Researcher: The target is an esterase, or possibly one domain of it: MFKISKYLLIVLLFSGINNLFAQITGSTQMKSWTVDGITRKALVYIPNLATTQDAPIIFLFHGHGGNMETMLQTHDFRTLWPEAILVVPQGLNTPGGLVDRQGRFSGWQQNQGDMQDRDIHFFDQILDSLKSNFHVDTNRVFVTGHSNGGSFAYLLWAMRGNKIAAVASSAGLSFQIKIPLSPKPVMQIMGTKDPLVKPAWQKMEINLLKKLNSCSDNAEMLNKNVFLYPSKTNTPVEVYIHDKGHIYPQESLQSVVDFFKSCN

The starting minibinder is: SIAELLKKGPPDAKEMLEGFKELKEDLKSVKSPSEITDEQYDAFSDFMDLAEKYSDIVLDNDELLDAFFEIMYLAGVLI

Here is the predicted structure of the unmutated complex.
Amino acid sequence: MFKISKYLLIVLLFSGINNLFAQITGSTQMKSWTVDGITRKALVYIPNLATTQDAPIIFLFHGHGGNMETMLQTHDFRTLWPEAILVVPQGLNTPGGLVDRQGRFSGWQQNQGDMQDRDIHFFDQILDSLKSNFHVDTNRVFVTGHSNGGSFAYLLWAMRGNKIAAVASSAGLSFQIKIPLSPKPVMQIMGTKDPLVKPAWQKMEINLLKKLNSCSDNAEMLNKNVFLYPSKTNTPVEVYIHDKGHIYPQESLQSVVDFFKSCN
Amino acid sequence: SIAELLKKGPPDAKEMLEGFKELKEDLKSVKSPSEITDEQYDAFSDFMDLAEKYSDIVLDNDELLDAFFEIMYLAGVLI
């Protein structure tokens, strides 16, 4: 009787612990905003704790031709950092020079002034809404994205850097952005077989970021995929290297969370 | 040319700058993505390969770095 009760208690404890570690402890809803007269949409996860405690925010931007639902399902930061607000905005039809020159599919503005800064204004309205309705840690607003969304993360850094603590970009580039960047913690996620945003281009981006951030030439290997370049100004550059193509690998997400957590 | 500099041993900053200026002038004529020729795309790809291979030279020379950014701005329609 005591032996059976002991096993039942252990199973309930492990079931409860496993359920707690696996459970998303908040709610996700599709939200809408009117931005410059146009309805814009995002999936927004609010952790239960954000009603009483300051929470970090992750903005997650899909690539060209993507959508918020698929991006949430494939890059579900809620399971890795359930205490953080997660915002997955929907892009609008946008011309892309490498693909979709006619703008038939979703994307994000590439430079200041493009499409009258509609996507920058969308970011502003989401952030202001979250600050007004929830407990937000304004020192822990993070931005990540893939491809065109990764380049938009760099554009947000350029234009709203005073509101952003760190950036993680998968296959994004900043070189085309005319506004100078100021030093900030950044992670580049690079595929060595990327046929679209070629590895040489991403390596040059990394070298520019290391110079911008006053980084050491020598990397510290944090694990087989992650290289840390320390900075005199506490603005490190991290690089996640994978052996695949033009993708934001799901296995990199824990390294992105670890990076964002290390910035505060 | 930039392709020739890639095949030779390490260029000096003056050689790189002449190549960068030539590409910059070539790309100024492009007004939209549909106007990009295969030759211009290949030249841009070679430029990026050269700049990465000798990034220490590019990043340490203000004229080279400025020319690099000017080319990247013009090529924004490619990216």
């Amino acid at each position: 009787m005591f032996k059976i009760s002991k096993y039942l208690l252990i199973v309930l404890l492990f079931s409860g612990i496993n359920n707690l570690f696996a459970q998303i402890t908040g709610s996700t809803q599709m939200k809408s905003w009117t931005v410059d007269g146009i309805t814009r949409k995002a999936l927004v996860y609010i952790p239960n704790l954000a009603t009483t405690q300051d929470a970090p925010i992750i903005f997650l931007f899909h690539g060209h031709g993507g959508n918020m639902e698929t991006m949430l399902q494939t890059h579900d930061f809620r399971t890795l950092w359930p205490e953080a607000i997660l915002v997955v905005p929907q892009g609008l039809n946008t011309p892309g020079g490498l693909v979709d020159r006619q703008g038939r599919f979703s994307g994000w503005q590439q430079n200041q002034g493009d499409m009258q800064d509609r996507d920058i204004h969308f970011f502003d309205q989401i952030l202001d809404s979250l600050k007004s309705n929830f407990h937000v840690d304004t020192n822990r607003v993070f931005v990540t994205g893939h491809s065109n969304g990764g380049s938009f993360a760099y554009l947000l850094w350029a234009m709203r850097g005073n509101k952003i603590a760190a950036v993680a970009s998968s296959a994004g580039l900043s070189f085309q952005i005319k506004i100078p960047l100021s030093p900030k913690p950044v992670m580049q996620i690079m595929g060595t077989k990327d046929p679209l945003v070629k590895p040489a281009w991403q390596k040059m981006e990394i070298n520019l970021l290391k110079k911008l951030n006053s980084c050491s030439d020598n990397a510290e290997m944090l694990n087989k995929n992650v290289f840390l370049y320390p900075s005199k100004t506490n603005t490190p550059v991290e690089v996640y290297i994978h052996d695949k193509g033009h993708i934001y690998p799901q296995e990199s997400l824990q390294s992105v969370v670890d990076f964002f957590k290390s910035c505060n | 040319s930039i392709a020739e500099l890639l095949k030779k041993g390490p260029p000096d900053a003056k050689e790189m700058l002449e190549g960068f200026k030539e590409l910059k002038e070539d790309l100024k004529s492009v007004k939209s993505p549909s106007e990009i020729t295969d030759e211009q795309y290949d030249a841009f790809s070679d430029f990026m390969d050269l700049a990465e291979k000798y990034s220490d030279i590019v990043l340490d020379n203000d004229e080279l770095l400025d020319a690099f950014f000017e080319i990247m701005y013009l090529a924004g329609v490619l990216i």

Modeller: All structures and binding effects here are inferred by computation, not observed in experiments.

Researcher: The binder's F68 and M72, in helix 5, both pack against target F175, and F68 also meets M204. Does F68E/M72H improve predicted complementarity?

Modeller: No, predicted binding worsens greatly, and no reliable pose emerges. Polar side chains probably cannot cover this greasy patch, though the paired swaps leave individual blame unclear.

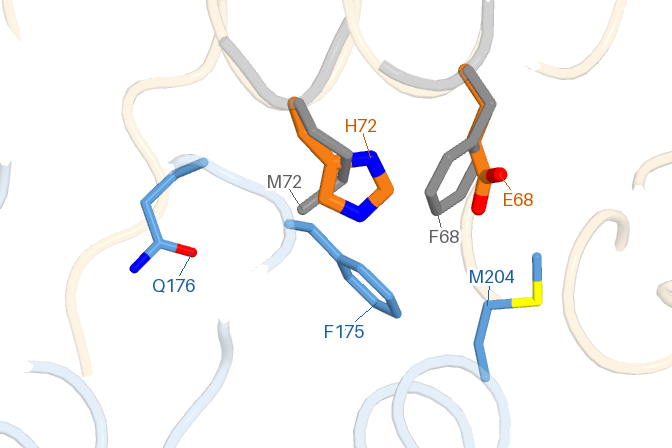
F68E/M72H laid onto the earlier pose near target F175, Q176 and M204, with old side chains gray, new ones orange and target residues blue. In every panel, a dashed line is a polar contact in that particular model; the text counts only contacts that most of the models share.

Researcher: Binder L59 rests on target N207, L208 and K211, with a backbone hydrogen bond to K211, while the terminal I79 touches target L173. Weaker or stronger with L59G/I79N?

Modeller: Much weaker, in the prediction, with no dependable placement. Both swaps remove hydrophobic bulk, and glycine may also loosen helix 4. Either could be responsible.

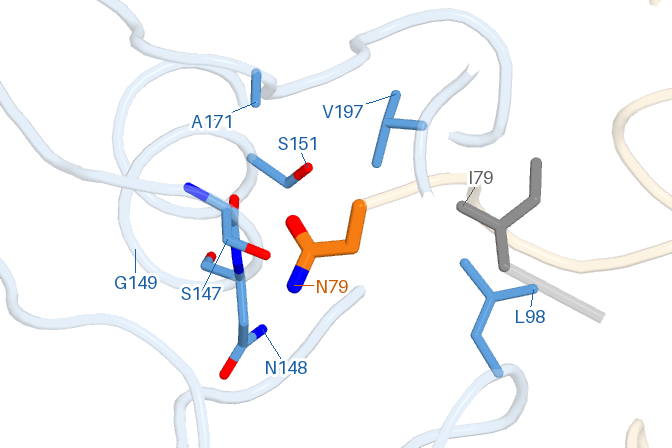
I79N laid onto the earlier pose, with target residues including L98, S147 and N148.

Researcher: Binder E52, in helix 3, lies against target A200 and K203. How would you characterise E52F?

Modeller: Unfavourable: predicted binding suffers, and the pose becomes uncertain. The ring may fit poorly, and it removes a negative charge beside a lysine.

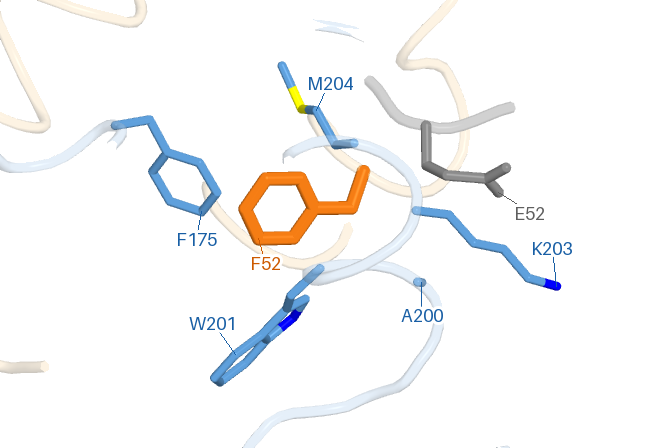
E52F with target A200, W201, K203 and M204.

Researcher: Binder S34, in a loop, only grazes target R101. Is S34L an upgrade over the running best?

Modeller: No, it's a predicted downgrade. Leucine still hardly reaches R101, and binder I79 loses target L173. The local contacts don't explain that distant change.

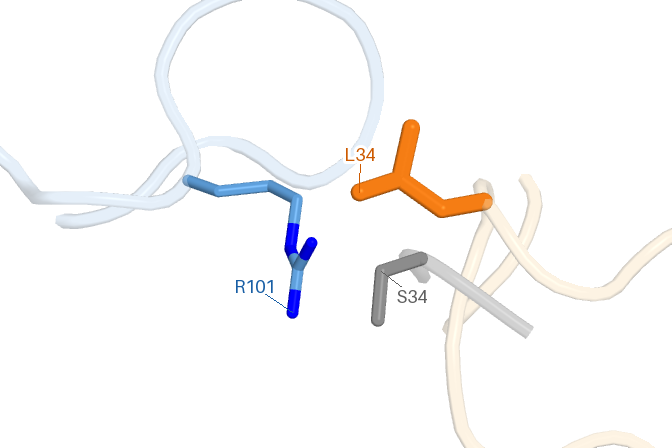
S34L beside target R101.

Researcher: Back to binder M72, which sits on target F175. Does M72E alone improve the fit?

Modeller: No, modelled binding is far worse, with no trustworthy pose. Pressing a carboxylate against an aromatic face probably costs hydration and gives little back.

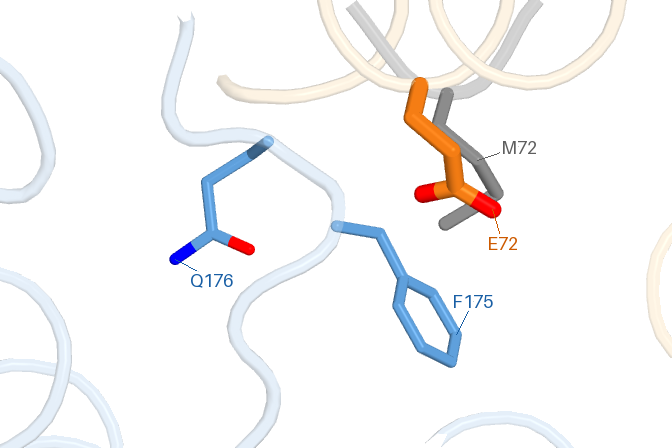
M72E near target F175 and Q176.

Researcher: Weaker or stronger with E52V, replacing the binder glutamate that touches target A200 and K203?

Modeller: Predicted to be much weaker, without a convincing pose. Valine is short, uncharged and less comfortable in a helix, and any of these might matter.

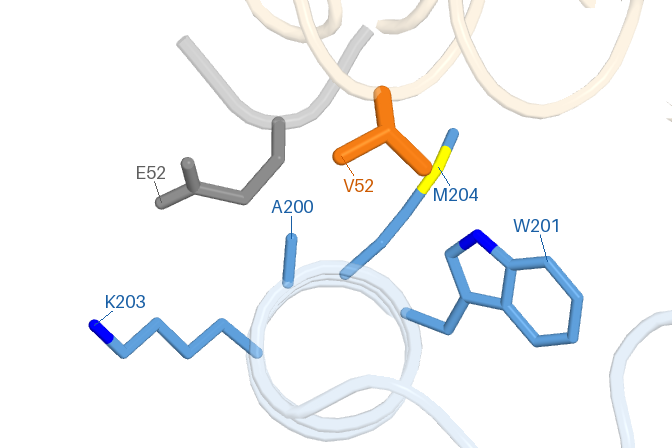
E52V with target A200, W201, K203 and M204.

Researcher: Binder S55, in helix 4, packs against target M204 and hydrogen-bonds to N207. What is the effect of S55A?

Modeller: Unfavourable: computed binding declines. Alanine only brushes those residues and has no hydroxyl, so the hydrogen bond seems worth keeping.

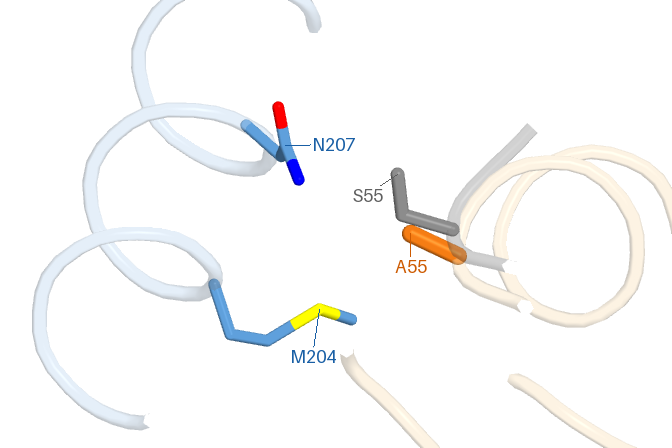
S55A beside target M204 and N207.

Researcher: E52D shortens the binder side chain lying on target A200 and K203 but keeps its charge. Is it an upgrade?

Modeller: No, a predicted downgrade. Aspartate forms a salt bridge with target K198 instead, and the pose shifts. Binder S55, F69 and Y73 gain packing on target A200, M204 and I177, respectively. However, binder P33 loses its packing on R101, F44 leaves W201, and S45 loses its hydrogen bond to K198. The new bridge apparently doesn't repay the rearrangement.

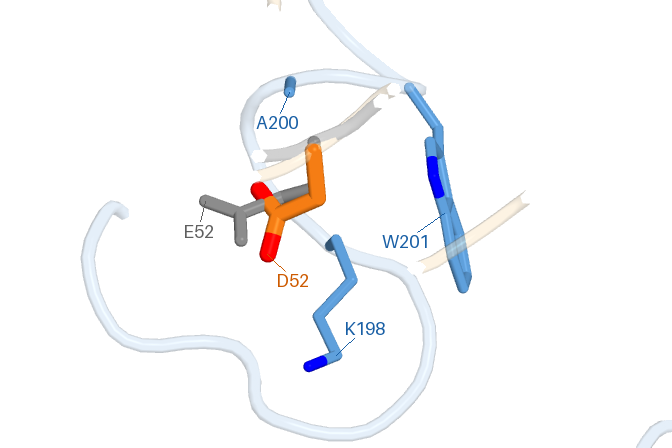
E52D near target K198, A200 and W201, with the old binder laid onto the new pose.

Researcher: Binder I79 packs against target L173. Does I79L improve complementarity?

Modeller: No, predicted binding is essentially unchanged. Leucine packs against target L98 instead and makes a backbone-to-backbone hydrogen bond with it, apparently an even trade.

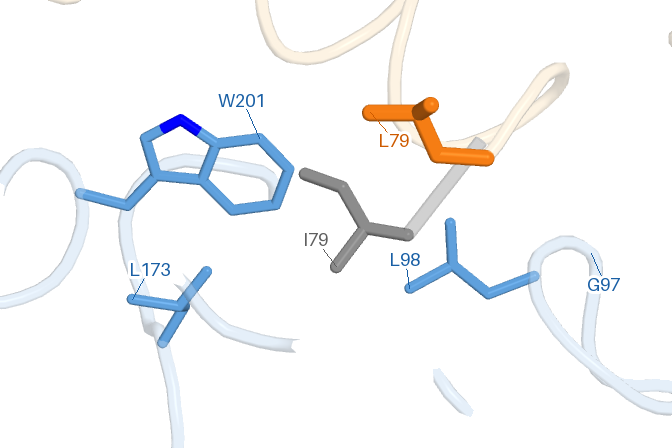
I79L among target G97, L98, L173 and W201.

Researcher: Binder F69 and M72 both contact target F175. Weaker or stronger with F69S/M72F?

Modeller: Neither, by the prediction. Serine scarcely touches F175, while the new phenylalanine spans target L173, F175 and Q176. Its wider coverage may offset the lost ring, though neither swap is seen alone.

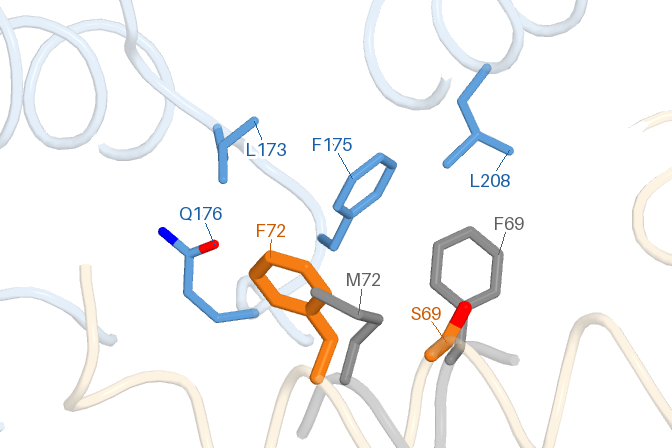
F69S/M72F with target L173, F175, Q176 and L208.

Researcher: How would you characterise E52Q, which keeps the binder side chain's length against target A200 and K203?

Modeller: Strongly unfavourable in the model, with no credible pose. Glutamine is nearly glutamate's shape, which suggests the charge matters. Since aspartate also falls short, reach probably matters too.

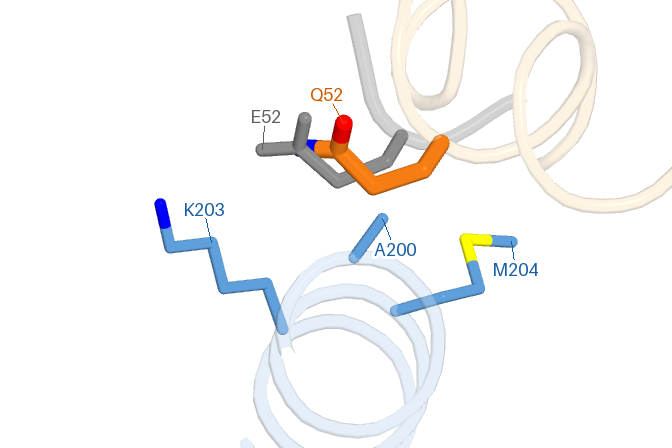
E52Q near target A200, K203 and M204.

Researcher: Binder L78, ending helix 5, makes a backbone-to-backbone hydrogen bond with target L98. Is L78F an upgrade?

Modeller: Yes, a large predicted upgrade, and it becomes the running best. Yet phenylalanine only skims target G97 and L98, and binder I79 moves from target L173 to Q176. These contacts don't explain the gain.

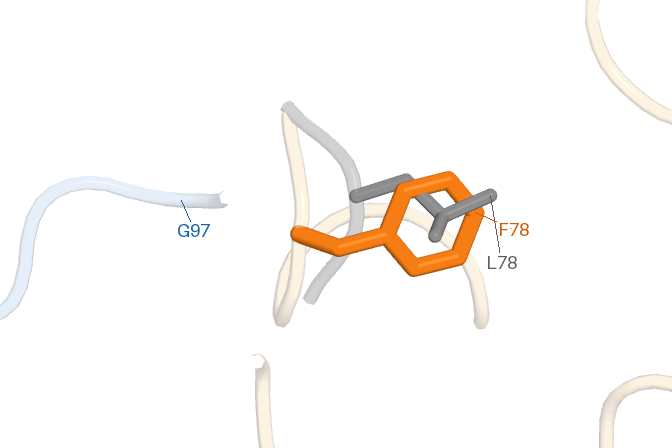
L78F beside target G97.

Researcher: In that design, binder G76 lightly touches target Q110 and Q176, and F78 skims G97 and L98. Does G76R/F78L improve the interface?

Modeller: Yes, predicted binding improves, making this the running best. R76 packs against Q176 and makes a backbone hydrogen bond to Q110. The restored L78 packs on L98 and I79 regains L173, although binder Y41 loses contact with target L98 and W201. This variant differs from the start only by G76R, so arginine earns the gain over the start. It may fill space and steady the helix better than glycine.

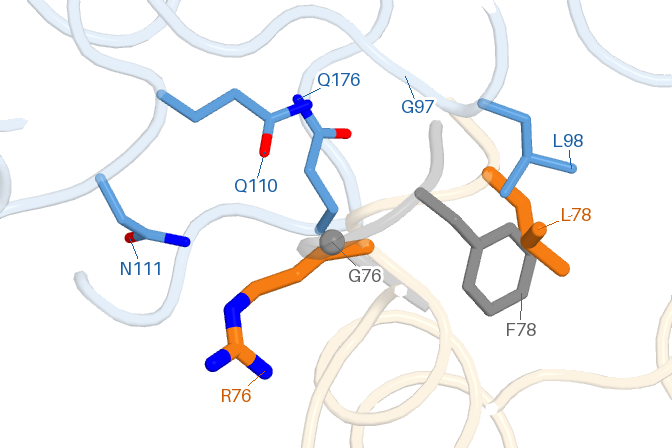
G76R/F78L with target G97, L98, Q110, N111 and Q176.

Researcher: Binder A51 is just in reach of target M204, and E52 now packs on A200, K203 and M204. Weaker or stronger with A51S/E52Y?

Modeller: Far weaker, as modelled. Both new residues keep their predecessors' contacts, but binder M48 loses M204, and R76 loses its bond to target Q110. Removing the charge may again contribute.

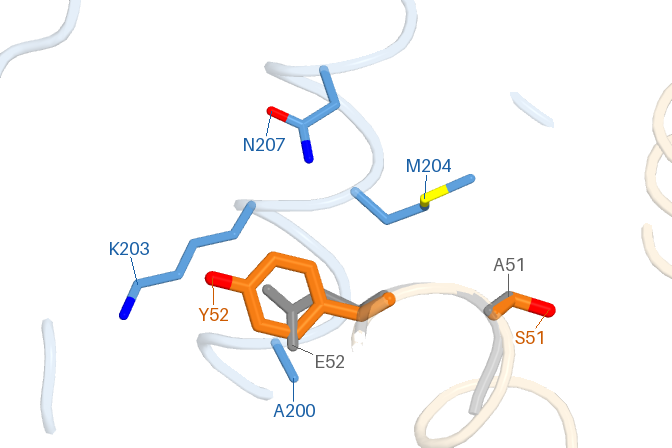
A51S/E52Y near target A200, K203, M204 and N207.

Researcher: And the effect of E52Y alone, replacing the binder's glutamate against those same target residues?

Modeller: Very unfavourable: predicted binding drops sharply even without A51S. Tyrosine still covers A200, K203 and M204, but binder R76 again loses its bond to Q110. Touching the same residues seems no substitute for glutamate's chemistry.

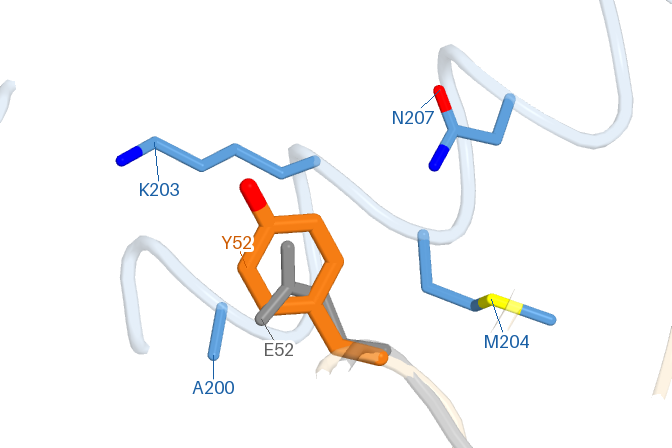
E52Y with target A200, K203, M204 and N207.

Researcher: Binder V77, in helix 5, brushes target G97 and L98. Is E52Y/V77P, which also replaces that glutamate, an upgrade?

Modeller: No, a predicted downgrade, though milder than E52Y alone. Both positions keep their contacts, binder Y41 gains packing on target L98, and the R76 bond survives. Proline may reposition the helix end and soften the loss.

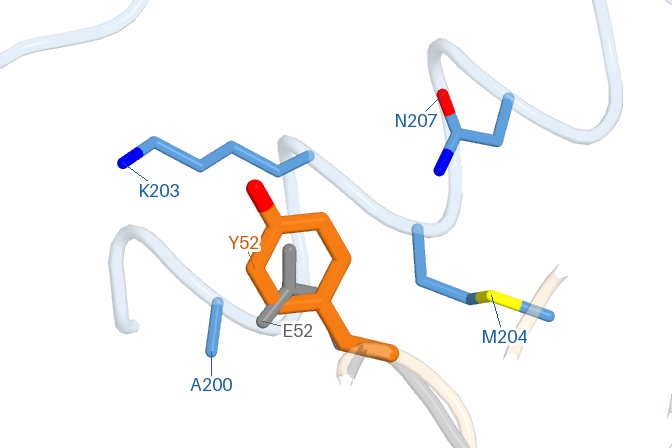
The E52Y swap of this variant, beside target A200, K203, M204 and N207.

Researcher: In the running best, binder S45, in helix 3, makes only glancing contact with target K198. Does S45D improve complementarity?

Modeller: Yes, predicted binding improves, and the swap is kept. Aspartate packs against K198 and forms a salt bridge, while binder I79 loses target Q176. Position 45 seems well placed to pair with this lysine, and E52 stays intact.

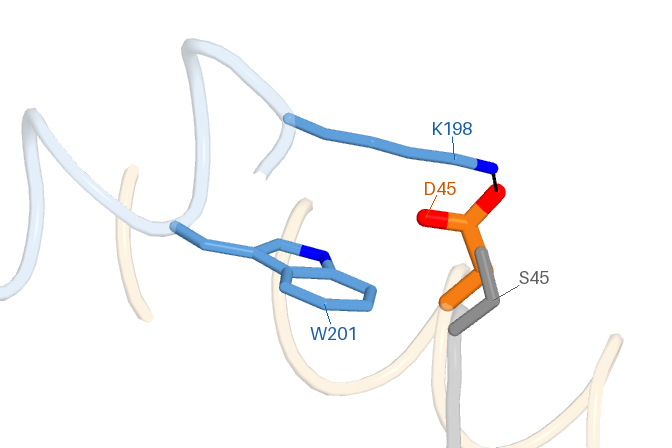
S45D near target K198 and W201.

Researcher: Which design is best overall?

Modeller: The one carrying S45D/G76R, predicted to bind far better than the start, with a confidently modelled interface: SIAELLKKGPPDAKEMLEGFKELKEDLKSVKSPSEITDEQYDAFDDFMDLAEKYSDIVLDNDELLDAFFEIMYLARVLI

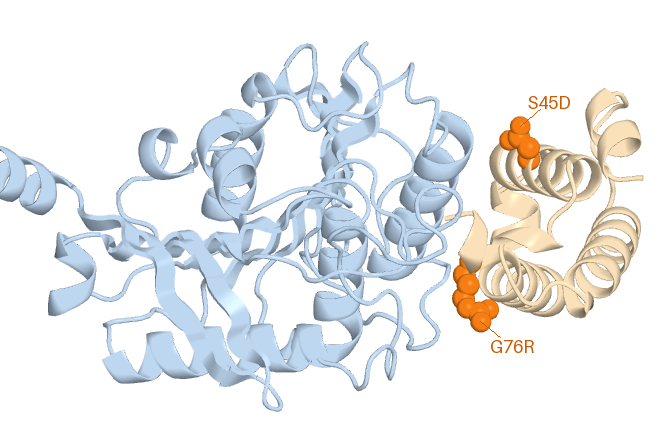
The final complex, with the target pale blue, the binder pale orange and side chains that differ from the start as orange spheres.

Researcher: What does this target want from a binder?

Modeller: The predictions favour a hydrophobic centre, with binder F44, M48, F68, F69 and M72 covering target F175, W201, M204 and L208. Position 72 tolerates phenylalanine, at least alongside F69S. Binder L59 extends the packing toward target K211, and L78 and I79 meet L98 and L173, with leucine equally acceptable at 79.

Around that centre, they favour acidic binder residues near target lysines: D45 at K198, E52 beside K203 and D60 at K211, though D60 is never varied. They also favour a hydroxyl at 55 for target N207 and arginine at 76 near Q110 and Q176.

They disfavour a negative charge against F175, leucine at 34, removing hydrophobic bulk from 59 and 79 together, and every replacement tried for E52.